The starting design is a nanobody (VHH) modelled against a GIY-YIG nuclease family protein from an unclassified Brevundimonas, possibly a single domain of it.

Target sequence: MKTNEMRLHGDKALTEWEPLWVRVPDGLKEYQPDLRYKVGLYRVLLNGIVMAIGTGTDKGGGMAKRLSDFIRASWSGRNHYVGRQIYENRDRLVVEVLIVGSDSDARKVARGLKRPMVHHHRPEWTVPSLRPQKAKARQKRPARPYDGVFPTIAHAPVHTAA

Starting nanobody: QVQLVESGGGLVQAGGSLRLSCAASERTLSTSVMGWFRQAPGKEREFVAAIRGSGGSTDYADSVKGRFTISRDNNKNTISLQMNSLKPEDTAVYYCAAGGILAVFSDEREYKHWGQGTQVTVSS

In silico complex, binder last:
Amino acid sequence: MKTNEMRLHGDKALTEWEPLWVRVPDGLKEYQPDLRYKVGLYRVLLNGIVMAIGTGTDKGGGMAKRLSDFIRASWSGRNHYVGRQIYENRDRLVVEVLIVGSDSDARKVARGLKRPMVHHHRPEWTVPSLRPQKAKARQKRPARPYDGVFPTIAHAPVHTAA
Amino acid sequence: QVQLVESGGGLVQAGGSLRLSCAASERTLSTSVMGWFRQAPGKEREFVAAIRGSGGSTDYADSVKGRFTISRDNNKNTISLQMNSLKPEDTAVYYCAAGGILAVFSDEREYKHWGQGTQVTVSS
């Protein structure tokens, strides 16, 4: 019996959330208006391997803003490890989202889902101990704008969600 | 314009089975989320089940899990709802609906196209 995997997040266990990931066609190539106001988790895959998981819970633009941040030329979050990896690999990544809803309750559920999903998938870019040693040494933290789940620190900051 | 036409409703005794079908007028819906909602008299319309065109993932309301099965036939541009072990509380008008490929399954605001509904009545 897997008691932690049977814990509910909103109305579903983790095993019930997992099959609900959906691919976002051209997700890092253009703005995704159908994702405005939607909140949940995103993940990026390289060659079928989940490389990063984060939340898209921004009150102003939700998941659409989160994904567009990764591809905007002026977004300072690419100075963080995860943001930089997503930007540098954007032409090779598949983006999937797990949409929880569009309100404050959905936002709460999405935030609670991130840690179990990171534990389940162990994505190399999101889990600091799994990063290549060179990448760990380059993390620096300039001043940042707040934008939700990722640390928003320019010029080589720490990339962990905490 | 997209048209959704439900069929297969009717009267059935408790414990019985019924199969609903919904035909869509446009093939572009084959990649969309399609689903079923129901509304009993005096109650708000509620989510029943949905299926994603690509990948075939499904979700169900808790009240119907294990009893209802949604399926999709992209060749015929239809979805179906197999309803087993029917109960009087399943009595409602059942609506077929279609939304975009990224629609949240259980959120009726995500569905832009709706059928006229088909009555299902479960007698005790």
């Amino acid at each position: 019996m897997k008691t932690n995997e049977m814990r509910l997040h909103g109305d579903k266990a983790l095993t019930e959330w997992e099959p609900l990931w959906v691919r976002v066609p051209d997700g890092l190539k253009e703005y995704q208006p159908d994702l405005r106001y939607k909140v949940g988790l995103y993940r990026v895959l390289l060659n079928g391997i989940v490389m990063a998981i984060g939340t898209g819970t921004d009150k102003g633009g939700g998941m659409a803003k989160r994904l567009s941040d990764f591809i905007r030329a002026s977004w300072s979050g690419r100075n963080h490890y995860v943001g930089r990896q997503i930007y540098e690999n954007r032409d090779r990544l598949v983006v999937e989202v797990l949409i929880v809803g569009s309100d404050s309750d959905a936002r709460k559920v999405a935030r609670g889902l991130k840690r179990p999903m990171v534990h389940h998938h162990r994505p190399e870019w999101t889990v600091p101990s799994l990063r290549p040693q060179k990448a760990k040494a380059r993390q620096k933290r300039p001043a940042r704008p707040y934008d939700g789940v990722f640390p928003t620190i320019a010029h080589a900051p720490v990339h962990t969600a905490a | 314009q997209v048209q959704l036409v439900e069929s297969g409703g009717g009267l059935v005794q408790a414990g019985g089975s019924l199969r609903l079908s919904c035909a869509a007028s446009e093939r572009t819906l084959s990649t969309s989320v399609m689903g079923w909602f129901r509304q009993a008299p005096g109650k708000e319309r509620e989510f029943v089940a949905a299926i994603r065109g690509s990948g075939g993932s499904t979700d169900y309301a808790d009240s119907v899990k294990g009893r209802f099965t949604i399926s999709r036939d992209n060749n015929k541009n239809t979805i179906s709802l197999q309803m087993n072990s029917l109960k009087p509380e399943d009595t409602a008008v059942y609506y077929c609906a279609a939304g975009g490929i990224l629609a949240v399954f259980s959120d009726e605001r995500e569905y832009k196209h709706w059928g006229q509904g088909t009555q299902v009545t479960v007698s005790s």

Residues are numbered sequentially along each chain, not by an antibody scheme. The structures here are computed, and every change in binding is a prediction rather than a measurement.

The nanobody's CDR3 supplies most of the nonpolar contact: I101 lies against target P25, L102 against target V22 and L35, V104 against target I99, and F105 against target L20. The backbone of L102 also hydrogen-bonds to target K38. From CDR2, R52 rests on target V22. Salt bridges join CDR2 D59 to target K12, framework K65 to target E16, and CDR3 E110 to target K38.

## Step 1: F105->D

F105->D, in CDR3, is predicted to impair binding. The phenylalanine lies against L20 on a target helix, while the aspartate variant cannot be placed with confidence. A short, charged side chain is probably a poor cover for a leucine. The starting design stays.

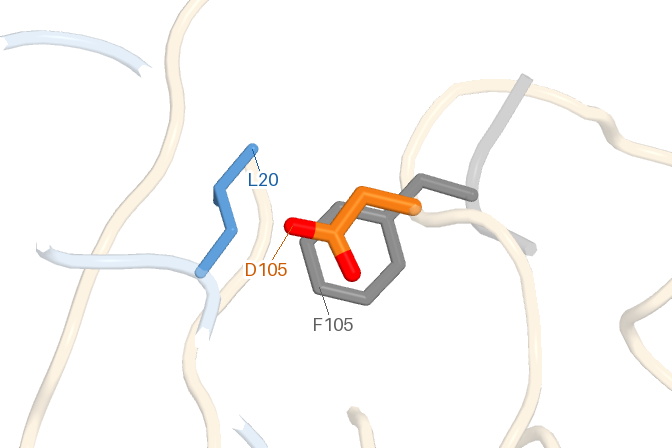
F105->D beside target L20, with the old side chain in gray, the new one in orange and the target in blue. In every panel, a dashed line is a polar contact in that particular model; the text follows the consensus of the predictions, so the two can differ.

## Step 2: A103->T

With A103->T in CDR3, computed binding goes down. The alanine only grazes target K38, yet with threonine the model finds no reliable pose. So light a contact does not explain the loss, though a branched side chain may crowd the loop. A103 is kept.

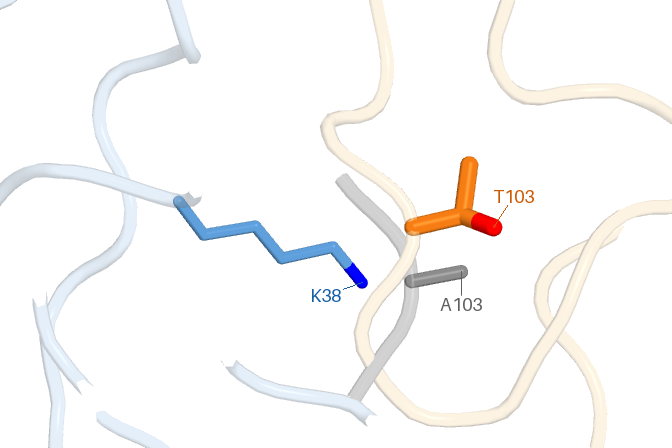
A103->T shown with target K38.

## Step 3: S57->G

S57->G, in CDR2, comes out ahead in the prediction. The serine brushes target P19, and the glycine brushes both P19 and L20. Meanwhile, contact with target I99 passes from binder V104 to binder L102. Removing the side chain may let CDR2 settle more comfortably against the helix. This becomes the best design so far.

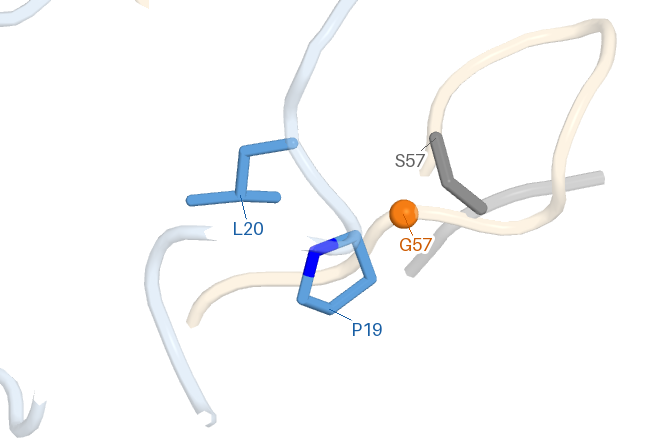
S57->G with target P19 and L20.

## Step 4: D59->A

D59->A brings a large predicted loss against the G57 design. The CDR2 aspartate lies along target K12 and forms a salt bridge with it. Alanine has neither the charge nor the reach for that, and the variant's placement is uncertain. D59 stays.

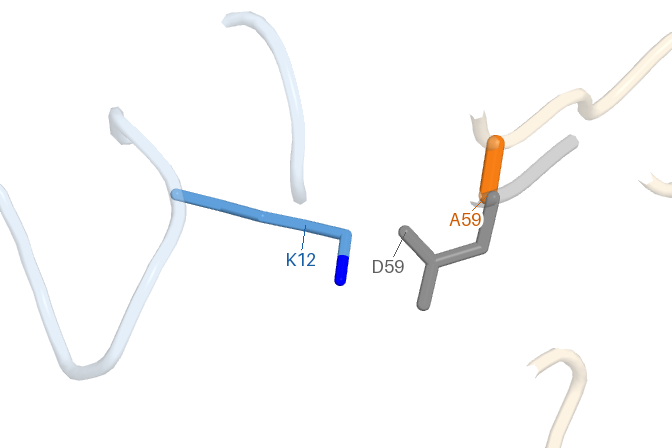
D59->A next to target K12.

## Step 5: D59->R

With D59->R, the nanobody is much less likely to bind, by the model. Arginine would put a positive charge where the aspartate pairs with target K12, and no dependable pose emerges. Taken with the alanine result, this suggests that the negative charge is what matters here. The substitution is dropped.

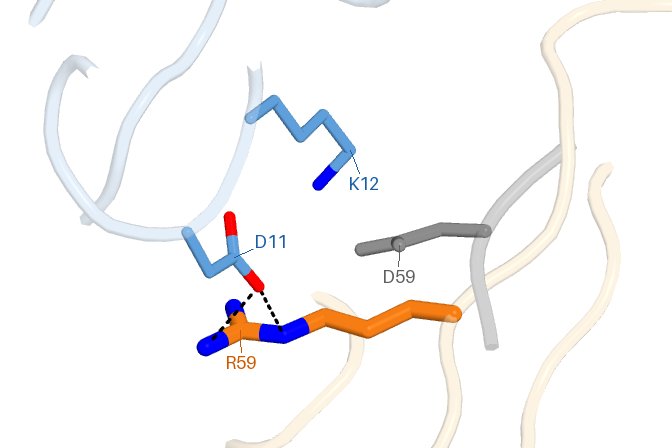
D59->R with target D11 and K12.

## Step 6: E110->Q

Computed binding falls sharply with E110->Q in CDR3. The glutamate forms a salt bridge with target K38, whereas the glutamine variant has no well-defined position on the target. Glutamine is nearly the same size and can still hydrogen-bond, which points to the missing charge as the cause. E110 is retained.

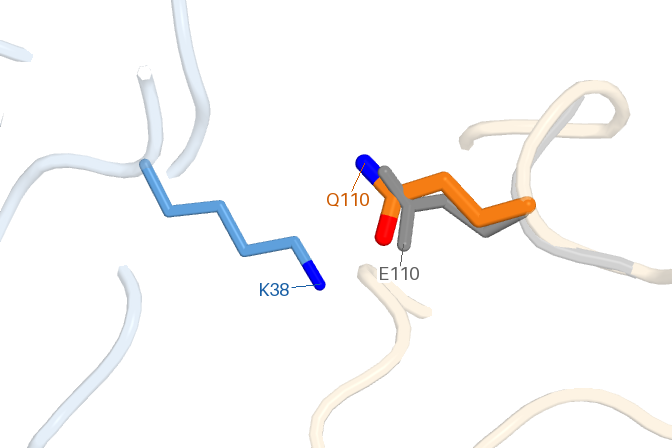
E110->Q and target K38, with the variant laid onto the earlier design's pose.

## Step 7: D107->T

D107->T, also in CDR3, comes out behind the best design so far. The aspartate has only a glancing contact with target S102, and the threonine keeps no consistent contact with the target. That small difference hardly accounts for the outcome; the aspartate may help shape its own loop. It stays in place.

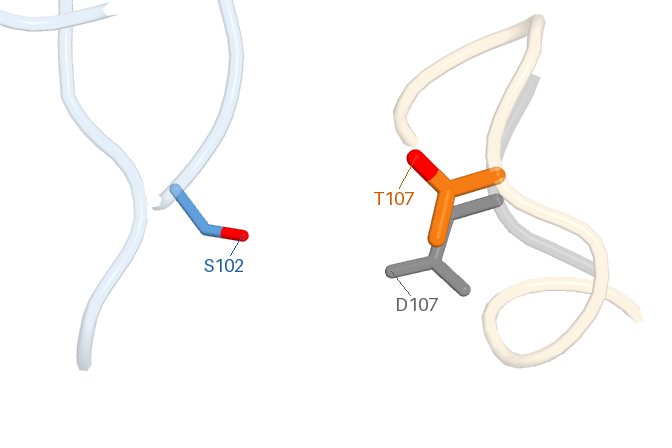
D107->T near target S102.

## Step 8: F105->Y

F105->Y is predicted to impair binding severely. Tyrosine retains the ring that lies against target L20 and adds only a hydroxyl, yet the model can no longer place the nanobody reliably. Both replacements tried here add polarity, so the position may need a wholly nonpolar side chain. F105 remains.

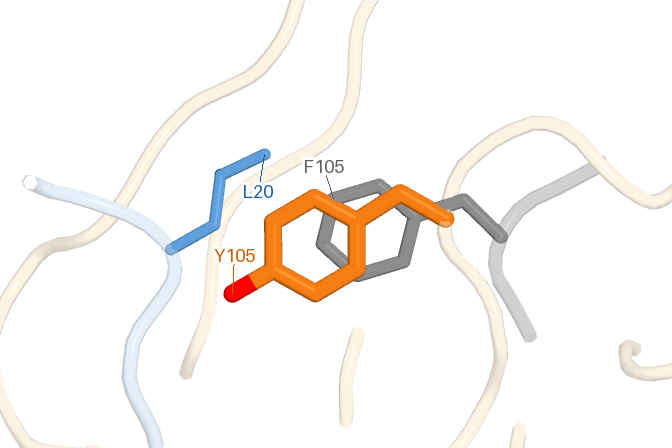
F105->Y alongside target L20.

## Step 9: G57->T

G57->T sends computed binding far down. Glycine sits lightly against target P19 and L20, and with threonine the pose becomes uncertain. Since glycine also beats serine, the likely reading is that there is little room beside this helix, or that CDR2 needs glycine's backbone freedom. G57 is kept.

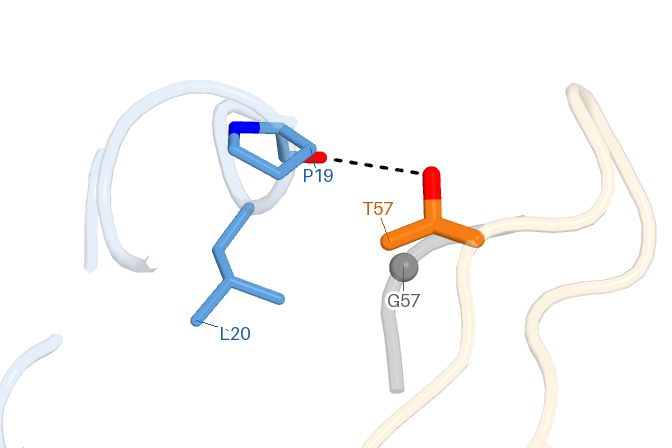
G57->T beside target P19 and L20.

## Step 10: L102->Y

L102->Y, in CDR3, gives a predicted gain. The leucine contacts target V22, L35 and I99, and its backbone hydrogen-bonds to target K38. Tyrosine keeps V22 and L35, gives up I99 and the hydrogen bond, and reaches target D34 and V97. The broader ring seems to fill this mostly nonpolar patch better, and its polar tip may be tolerated near D34. Y102 joins G57 in the best design so far.

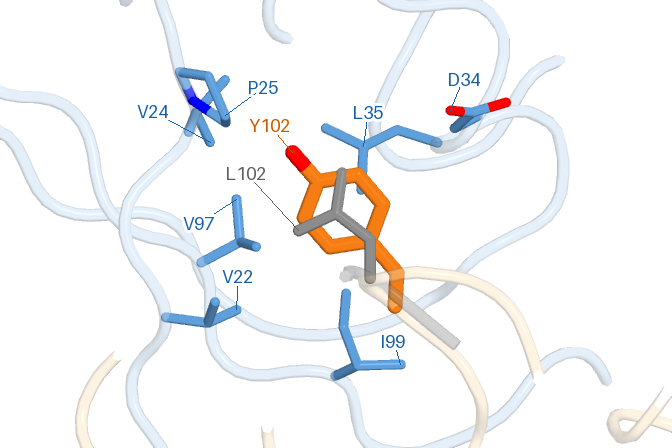
L102->Y among target V22, V24, P25, D34, L35, V97 and I99.

## Step 11: E110->L

The E110->L variant comes out far behind in the prediction. Leucine cannot replace the salt bridge to target K38, and the model settles on no trustworthy arrangement. A polar and a nonpolar neutral residue have now both fared badly here, strengthening the case for a negative charge. E110 stays.

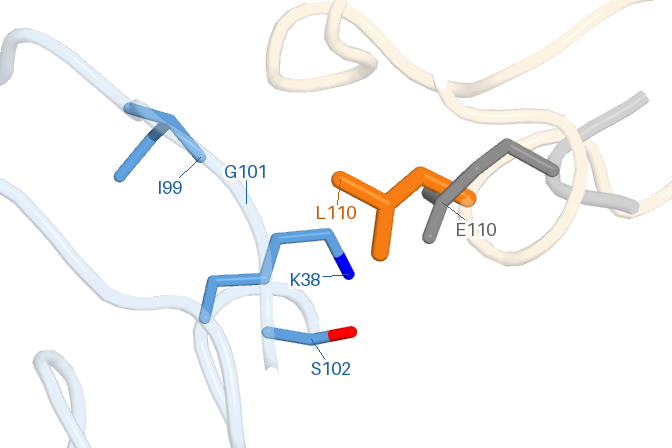
E110->L with target K38, I99, G101 and S102.

## Step 12: Y102->R

Y102->R makes the nanobody far less likely to bind, by the model. The tyrosine lies against target V22, D34, L35 and V97, while the arginine variant cannot be positioned reliably. Arginine could in principle pair with D34, but burying its charge among valines and a leucine is probably too costly. Y102 is retained.

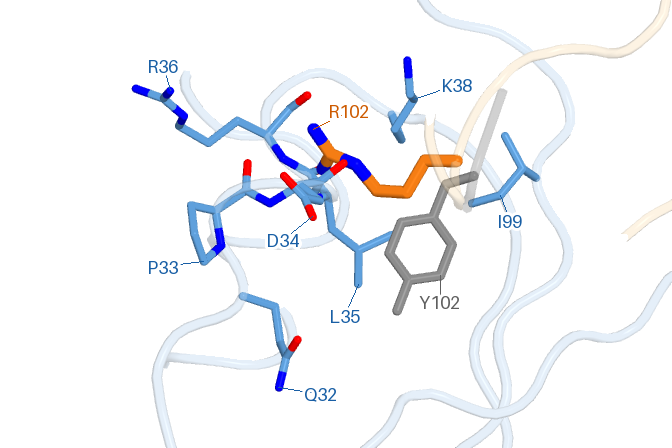
Y102->R, with the variant laid onto the earlier design's pose, near target residues including D34, L35, K38 and I99.

## Step 13: Y102->E

Y102->E carries a large predicted loss. The ring's contacts with target V22, D34, L35 and V97 give way to an uncertain pose. Glutamate would bring a charge into the nonpolar patch and might also repel D34. The patch appears to disfavor either sign of charge, and the tyrosine stays.

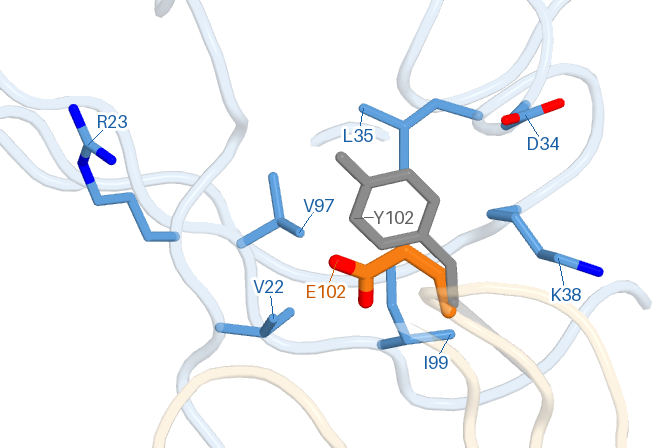
Y102->E, with the variant laid onto the earlier design's pose, near target residues including V22, D34, L35 and V97.

## Step 14: R52->Y

R52->Y, in CDR2, is predicted to improve binding. In the best design so far, the arginine rests on target V22 and hydrogen-bonds to the backbone of target L20. Tyrosine keeps only the V22 contact. Elsewhere, binder D59 gains contact with target L20 and binder Y102 with target V24, while binder I101 leaves target P25. An uncharged ring may suit the valine better, though the surrounding shifts could also contribute. Y52 is carried forward with G57 and Y102.

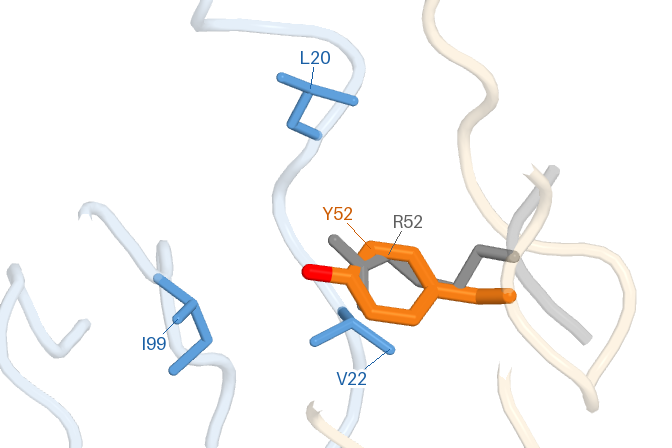
R52->Y with target L20, V22 and I99.

## Step 15: Y102->L

With Y102->L, which restores the original residue, computed binding goes down. Leucine keeps target V22 and L35 and recovers both target I99 and the backbone hydrogen bond to K38, but it loses V24, D34 and V97. Contact with target L20 passes from binder D59 to binder Y52. As in step 10, the ring's wider coverage appears to outweigh the hydrogen bond. Y102 stays.

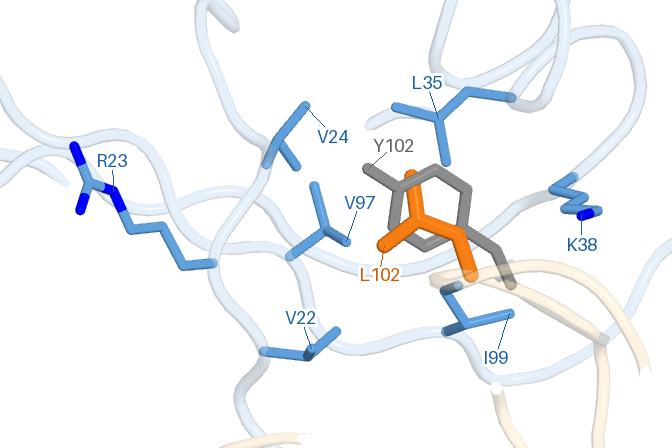
Y102->L among target V22, R23, V24, L35, K38, V97 and I99.

## The final design and the target's preferences

The best design overall is that of step 14, carrying R52->Y + S57->G + L102->Y. It comes out far ahead of the starting design in the prediction, and its interface is modelled with confidence.

Final nanobody: QVQLVESGGGLVQAGGSLRLSCAASERTLSTSVMGWFRQAPGKEREFVAAIYGSGGGTDYADSVKGRFTISRDNNKNTISLQMNSLKPEDTAVYYCAAGGIYAVFSDEREYKHWGQGTQVTVSS

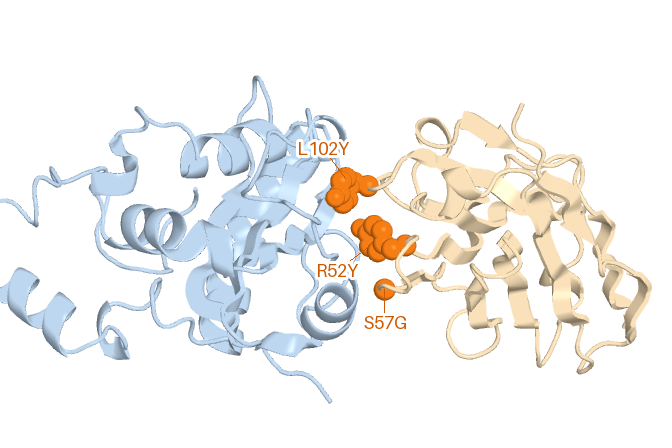
The whole final complex, with the target in pale blue, the nanobody in pale orange and the side chains that differ from the start as orange spheres.

The predictions favor uncharged aromatic rings over the target's nonpolar patch. Binder Y102 covers target V22, V24, D34, L35 and V97, and binder Y52 also rests on V22. Binder V104 adds a contact with target G101.

Around that patch, the model favors acidic residues facing the target's lysines: D59, which also touches target L20, pairs with K12, and E110 pairs with K38. Binder K65 keeps its salt bridge to target E16, although no step tests it.

Elsewhere on the binder, the predictions prefer glycine at 57 and the original A103, F105 and D107, even though none is among the final design's main contacts. They argue against a charge at 102, removing the negative charge at 59 or 110, more bulk at 57 or 103, and added polarity at 105.